# A nanobody against a helical face of a nucleotidyltransferase

A helical surface that mixes acidic and hydrophobic side chains poses a chemical dilemma. Covering the nonpolar parts is favorable, but stripping water from a carboxylate is costly unless the binder supplies a polar partner. The target here, a nucleotidyltransferase sequence from Alphaproteobacteria, offers such a surface, and the binder is a nanobody (VHH). All structures and binding effects below come from prediction rather than measurement.

Target: MMHPFYDNKINLEGIKYLFELLSAYQMGTVSLPVLADKLDTARSGLIFPEKEWLDTYCKFWGAIEECNALALDAGQTSVLPEHQQFLDDTVIKLQRFFSNTFPVQNQSKV

Starting nanobody: QVQLVESGGGLVQAGDSLRLACAASGITSSLFGMGWFRQAPGKEREYIARISLKLGTAYYADSVKGRYTISRDNAKNTAYLQMNSLKPEDTANYYCAASRRRGRDSSESAYDYWGQGTQVTVSS

Folding the sequences together gives this model.
């Protein structure tokens, strides 16, 4: 039997929103500080996430938040140049992680 | 709660190398950084180095740049301090510290957990 987290429409919709948030960041319509904040706050809206899934999510969020914190320490809202590729790769990996969370057959955006 | 245990200190001669280790146990998922401080007799505790536990990026105090390297083994929740070309003025009690604070703050107040220290003595 599938873990209840994966069979919950609220969680499906929440993860689709998070995927679109990452896309908005890539398009430049969402800033790094806003991305980091919304990833943190949206996490609390997920219904009883499976432990290993949540662990993986938090690792991605922590990496993004550290990029954010170090940029803010340097007086800017955009990622530091030395972290740009790491952040870009992390965003892509997180999008793939979200896409793999649910069956792909009926997903158009995740 | 996090506990930190240092190891690797001892007595060495000037020019020698030494590798300190700090093992973290407990609820470590909240940590963003681990670092090292040292305190020589009669002196204030001095920041040495920090490693970002999320990015692996290392930061150093100017006094040790080029001689010390901080690293981490993600699987073991352990930070290492490699100290090369040791001098008598490196003699100090070396403390591991861990922080829930993001970024690279080097102040003592940014660190939530502390080890008991390990003595490094460098004879001439």
């Amino acid at each position: 039997m599938m873990h209840p987290f994966y069979d919950n429409k609220i969680n499906l919709e929440g993860i689709k929103y998070l995927f679109e948030l990452l896309s908005a960041y890539q398009m430049g319509t969402v800033s790094l500080p806003v991305l980091a904040d919304k990833l943190d706050t949206a996490r609390s809206g997920l219904i009883f996430p499976e432990k290993e899934w949540l662990d993986t999510y938090c690792k991605f969020w922590g990496a993004i938040e550290e990029c954010n914190a170090l940029a803010l320490d340097a007086g800017q809202t955009s990622v530091l140049p030395e972290h740009q590729q790491f952040l870009d790769d992390t965003v892509i990996k997180l999008q793939r992680f979200f896409s793999n969370t649910f069956p792909v057959q009926n997903q158009s955006k995740v | 709660q996090v506990q930190l245990v240092e190891s690797g200190g001892g007595l060495v001669q000037a020019g020698d190398s030494l590798r300190l280790a700090c093992a973290a146990s407990g609820i470590t998922s909240s940590l963003f950084g681990m670092g090292w401080f040292r305190q020589a007799p009669g002196k204030e505790r001095e920041y040495i180095a920090r490693i970002s536990l999320k990015l692996g990026t290392a930061y150093y105090a100017d006094s040790v740049k080029g001689r010390y390297t901080i690293s981490r083994d993600n699987a073991k929740n352990t930070a290492y301090l490699q100290m090369n070309s040791l001098k008598p003025e490196d003699t100090a009690n070396y403390y591991c510290a861990a922080s829930r604070r993001r970024g690279r703050d080097s102040s003592e107040s940014a660190y939530d957990y502390w080890g008991q220290g390990t003595q490094v003595t460098v004879s001439s």

Numbering runs sequentially along each chain, not by an antibody scheme. Mutations are always in the binder, and each variant is compared with its parent, the best design up to that point. The starting nanobody has no reliable modelled position on the target, so its residues have no contacts to assign.

## The binding loops: CDR1, CDR2 and CDR3

Q: Does K54Y/G103N/R104Y, spanning CDR2 and CDR3, reduce how well the binder is predicted to hold the target?

A: Yes, the predicted hold is reduced. The variant trades two positive charges for aromatic rings and gives a glycine a side chain. Its placement remains uncertain, and no single mutation can be blamed.

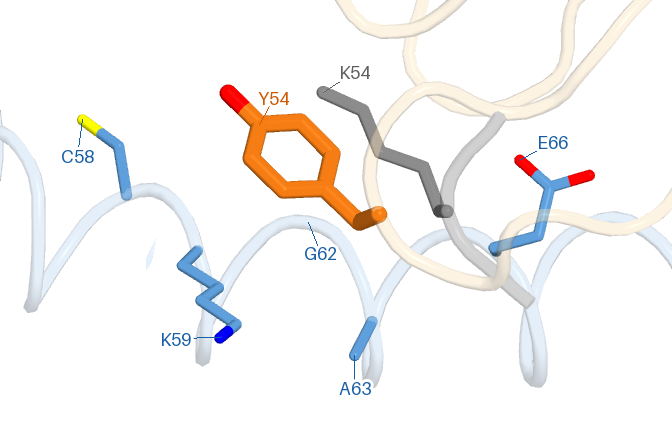
K54Y near target K59, G62, A63 and E66, with the old side chain gray, the new one orange and target residues blue. Here and below, any dashes link polar atoms that lie close in one sampled model; a bond that most other predictions lack is treated as absent in the text.

Q: Can you tell me whether R104Y alone, in CDR3, improves or worsens predicted binding?

A: It worsens it. Losing an arginine might matter against an acidic target, but there is no dependable complex in which to check that idea.

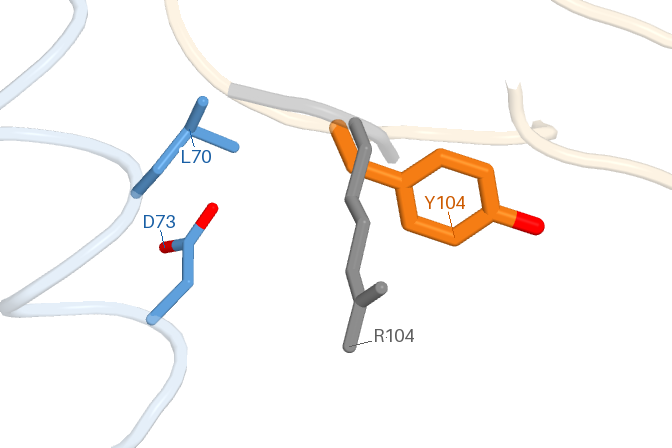
R104Y with target L70 and D73.

Q: Does K54R, in CDR2, raise, lower or preserve predicted binding?

A: It lowers it. The charge stays, now spread over a broader guanidinium group. The binder is still not convincingly docked, so the cause is unclear.

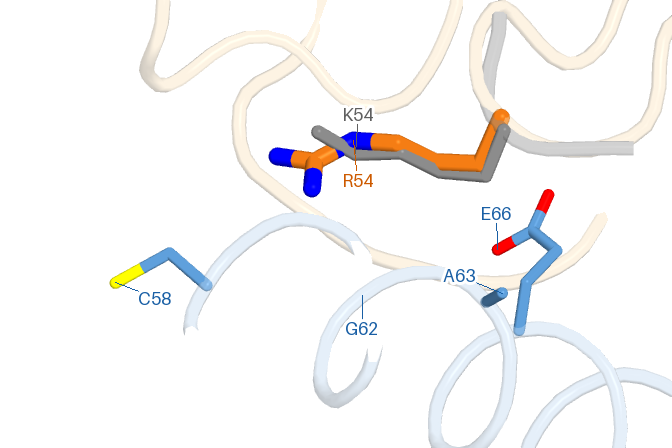
K54R with target C58, G62, A63 and E66.

Q: Does F32R, in CDR1, reduce the binder's predicted affinity?

A: Yes, it reduces it. A nonpolar ring gives way to a flexible cation, and the model still cannot settle on a binding mode.

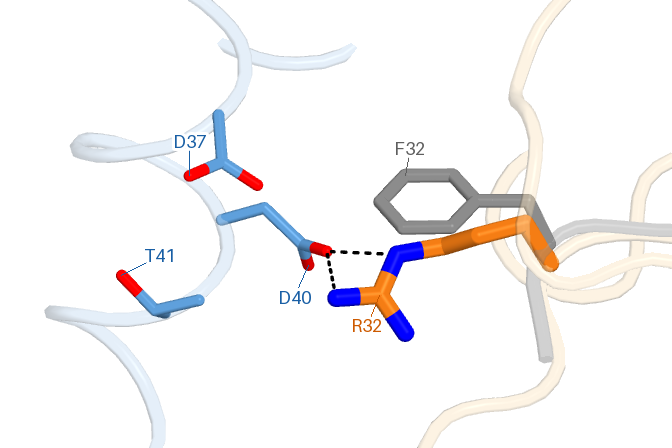
F32R near target D37, D40 and T41, with the old binder laid onto the new pose.

Q: Does F32K, with a lysine at the same position, loosen the modelled hold?

A: Yes, it loosens it, again without a trustworthy placement. Together, the two variants suggest that positive charge is a poor substitute for this ring.

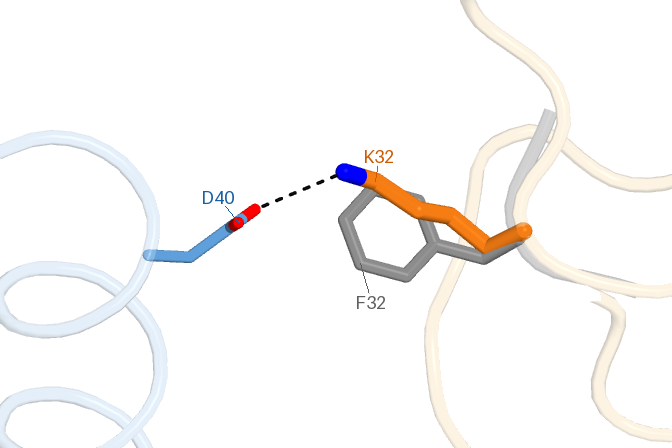
F32K near target D40, with the old binder laid onto the new pose.

Q: Is predicted binding better or worse with L55M/T57M/Y59G, all in CDR2?

A: Worse. Two flexible methionines arrive and an aromatic side chain disappears, but the docking stays unresolved and their effects cannot be separated.

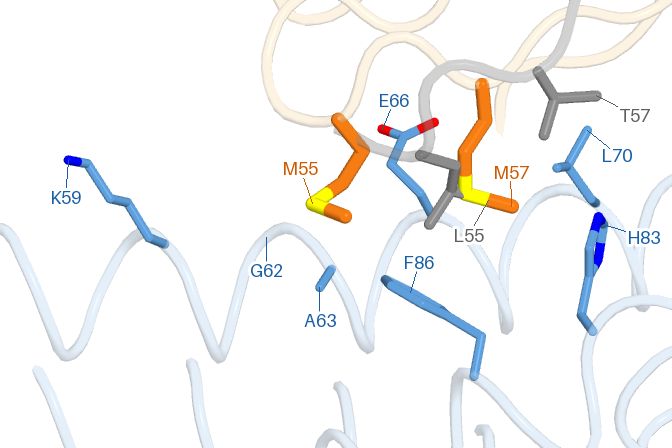
L55M and T57M with target residues including E66, L70, H83 and F86.

Q: Does R102A, in CDR3, raise, lower or preserve predicted binding?

A: It raises it greatly, and this variant becomes the parent. A well-defined complex now appears, with binder A102 resting against target E65 and all three loops engaging the helical site. Arginine might seem the natural partner for a glutamate, so charge pairing does not explain the gain. More likely, the small methyl group allows a close approach that the long side chain obstructs.

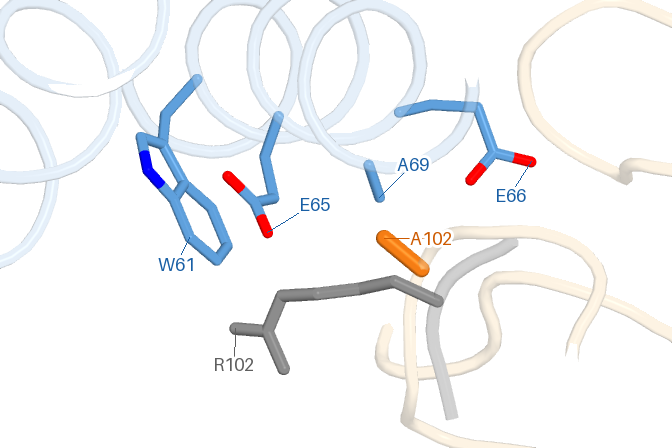
R102A with target W61, E65, E66 and A69.

## Around target E66 and L70

Q: Binder Y59, in CDR2, lies against target L70. Does Y59V reduce predicted affinity?

A: Yes, sharply. V59 makes no lasting contact with the target. Valine is hydrophobic, but probably too short to cover the leucine as the ring does.

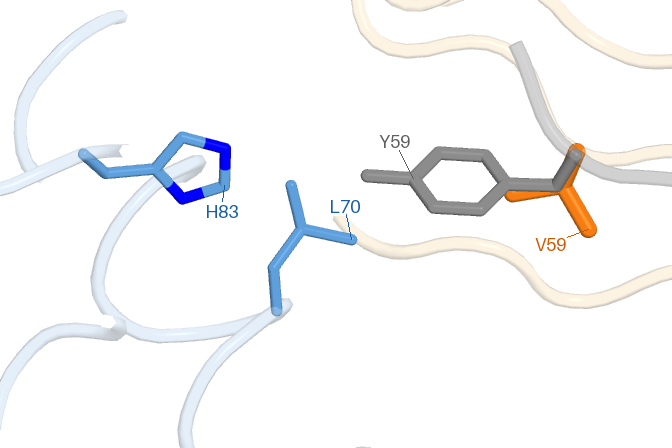
Y59V with target L70 and H83.

Q: Binder S52, in CDR2, hydrogen-bonds to target E66. Does S52N weaken the predicted hold?

A: Yes, severely, and the complex is no longer well defined. Asparagine can also donate a hydrogen bond, but its larger amide may not fit where the short hydroxyl meets the carboxylate.

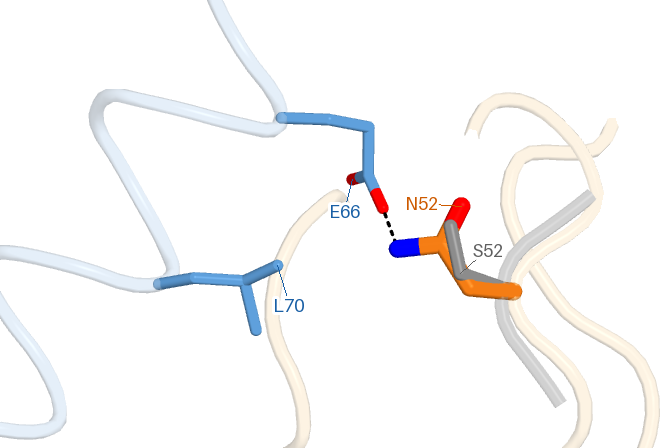
S52N with target E66 and L70.

Q: Binder G103, in CDR3, hydrogen-bonds to target E66 through its backbone. Does G103T improve or worsen predicted binding?

A: It worsens it greatly, leaving the binder's position uncertain. Threonine has the same backbone groups, so the likely problem is its branched side chain, which could crowd the helix or disfavor a loop shape open to glycine.

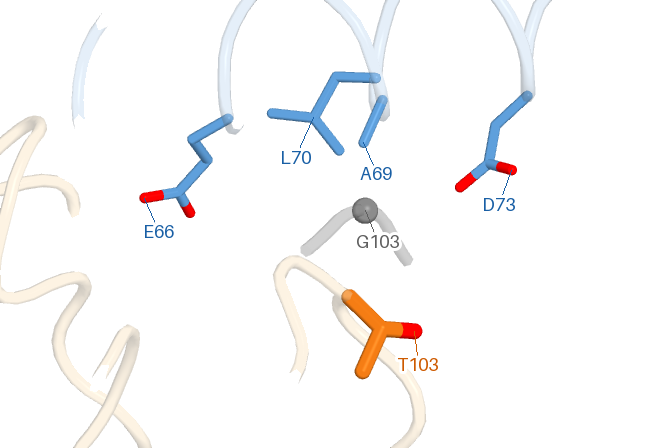
G103T with target E66, A69, L70 and D73.

Q: Binder F32 nestles against target W61, G62, E65 and E66. Does F32V raise, lower or preserve predicted binding?

A: It lowers it greatly, and the docking becomes unreliable. Glycine leaves an opening on a helix surface, and a flat ring can cover it along with the nonpolar parts of neighboring side chains. Valine probably lacks the area to do so.

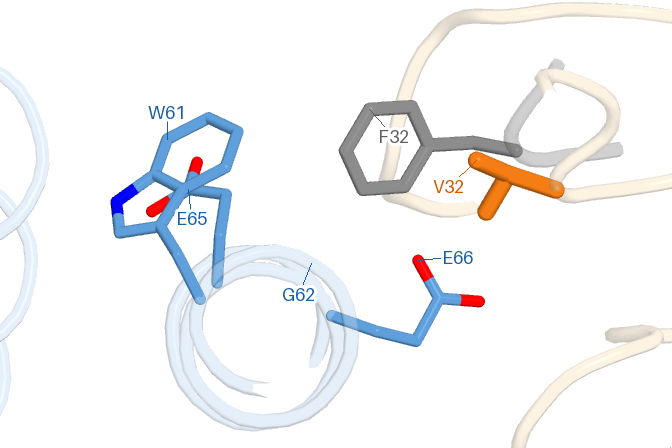
F32V with target W61, G62, E65 and E66.

## The flank at target L70, D73 and H83

Q: Binder T57 grazes target H83, Y59 leans on target L70, and D105 brushes target D73. Does T57I/Y59M/D105N reduce predicted affinity?

A: Yes, it reduces it. I57 sits more fully against H83, but M59 only skims L70 and N105 has no persistent partner. Binder R104 also loses its contact with L70. Poorer coverage of that leucine may outweigh the gain at H83, though the mutations are not tested separately.

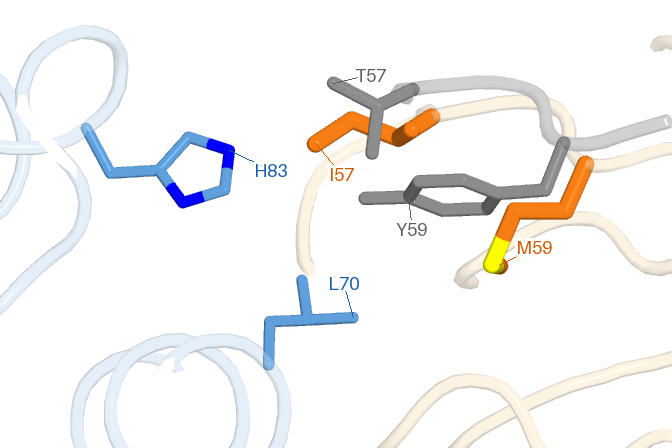
T57I and Y59M with target L70 and H83.

Q: Does Y59L, on its own, weaken the predicted hold by replacing the ring that meets target L70?

A: Yes, the hold is reduced. L59 does not stay in touch with the target, and binder R104 again comes away from L70. None of the aliphatic replacements reproduces tyrosine's contact, which suggests that its reach and flat shape matter more than hydrophobicity alone.

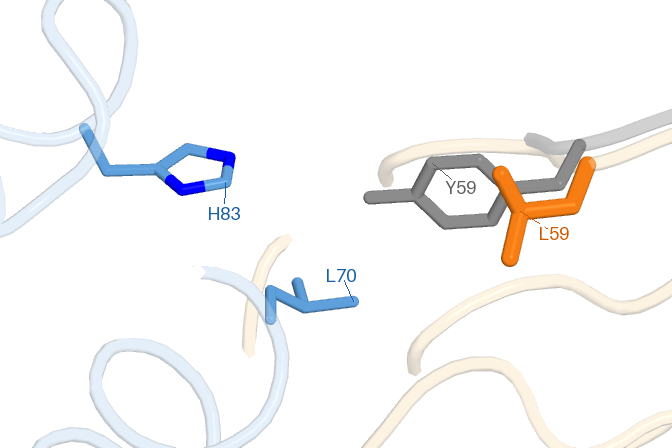
Y59L with target L70 and H83.

Q: In this parent, binder R104 lies along target L70 and D73, with a backbone hydrogen bond to D73. Does R104Y improve or worsen predicted binding here?

A: It worsens it, as it does in the starting nanobody. Y104 keeps the backbone bond but loses the close fit against both residues. Arginine's flexible chain probably follows this surface better than a rigid ring, and its charge may also suit the nearby aspartate.

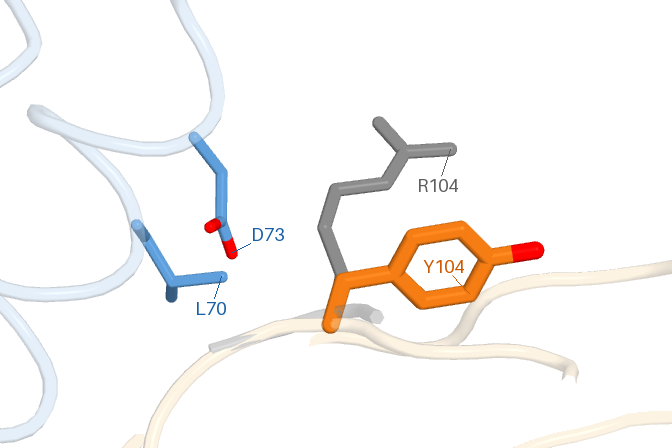
R104Y with target L70 and D73.

## Around target G62 and the neighboring surface

Q: Binder K54 contacts target G62 and E66, D105 only brushes target D73, and S106 has no regular partner. Does K54Y/D105S/S106T raise, lower or preserve predicted binding?

A: It raises it, and all three mutations pass into the new parent. Y54 keeps G62 and E66 and extends to target K59 and A63, while S105 and T106 make no sustained target contact. The ring plausibly covers the shallow glycine and alanine patch well, and removing D105 may ease repulsion from D73. No variant isolates either effect, and K54Y is also part of the first variant, which fares worse than its parent.

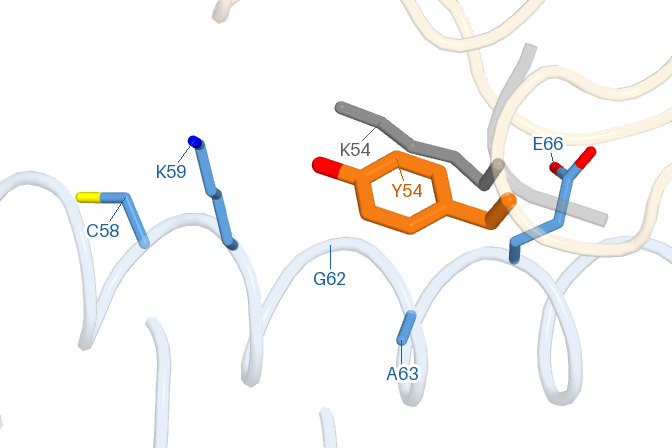
K54Y with target C58, K59, G62, A63 and E66.

Q: Binder F32 covers target W61, G62, E65 and E66; Y54 covers target K59, G62, A63 and E66; and R104 meets target L70 and D73. Does F32N/Y54S/R104V reduce predicted affinity?

A: Yes, drastically, and no clear binding mode remains. Three large contacting side chains shrink at once, probably giving up too much buried surface, although each one's share is unknown.

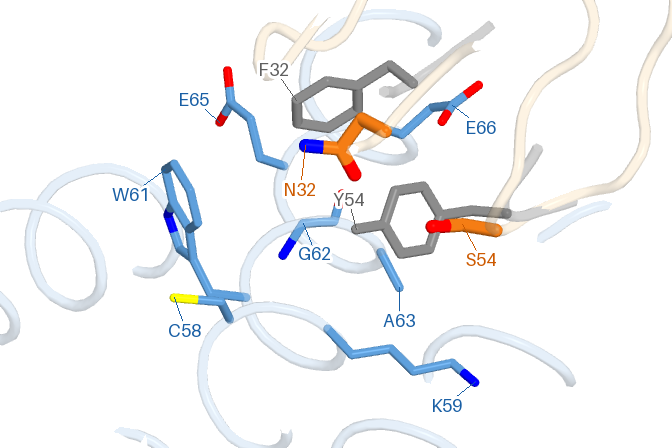
Y54S and F32N with target residues including K59, W61, G62, E65 and E66.

Q: Binder L55, in CDR2, fits against target E66, H83 and F86. Does L55R loosen the modelled hold?

A: Yes, greatly, and the binder can no longer be placed with confidence. A glutamate is close by, but the spot is partly lined by rings. Forcing a long, charged group into it probably costs more than any ion pair could repay.

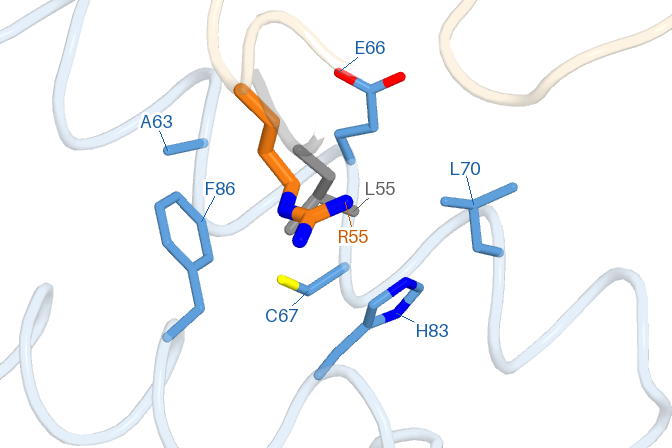
L55R with target residues including E66, L70, H83 and F86.

Q: Binder F32 and Y54 share the surface around target G62 and E66, and A102 touches target E65. Does F32H/Y54Q/A102N improve or worsen predicted binding?

A: It worsens it greatly, and the modelled complex becomes doubtful. Polar groups replace two broad aromatic contacts and the small methyl. They may be costly to bury or may fit poorly, but the loss cannot be assigned to any one of them.

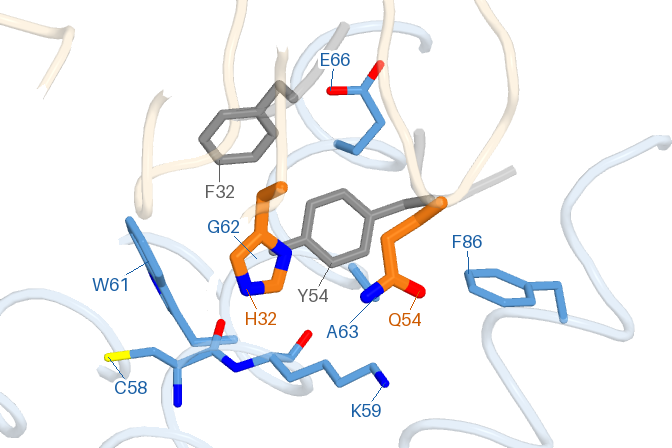
Y54Q and F32H with target residues including K59, W61, G62, A63 and E66.

## What this target wants from a binder

The best design overall carries K54Y/R102A/D105S/S106T. It has a confidently modelled interface and is predicted to bind far better than the starting nanobody.

Final nanobody: QVQLVESGGGLVQAGDSLRLACAASGITSSLFGMGWFRQAPGKEREYIARISLYLGTAYYADSVKGRYTISRDNAKNTAYLQMNSLKPEDTANYYCAASRRAGRSTSESAYDYWGQGTQVTVSS

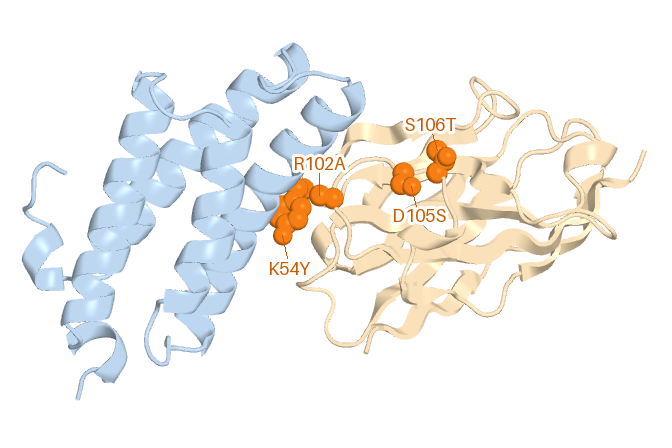
The whole final complex, with the target pale blue, the binder pale orange and side chains that differ from the start as orange spheres.

The predictions favor small residues where the binder comes close to the target's glutamates. Binder A102 sits against target E65, while the S52 side chain and G103 backbone hydrogen-bond to target E66. Around this polar center they favor broad or nonpolar side chains: binder F32 by target W61 and G62, L55 against target H83 and F86, and Y59 on target L70. Binder R104 supplies a long, flexible side chain along target L70 and D73. Binder Y54 suits the patch at target G62 and A63, though its benefit is seen only together with D105S/S106T.

The predictions disfavor larger side chains at binder positions 52, 102 and 103, smaller or aliphatic replacements for the rings at 32 and 59, and tyrosine at 104. They also warn against adding positive charge simply because the target is acidic: arginine fares worse at 32, 54 and 55, and the decisive gain comes from removing it at 102.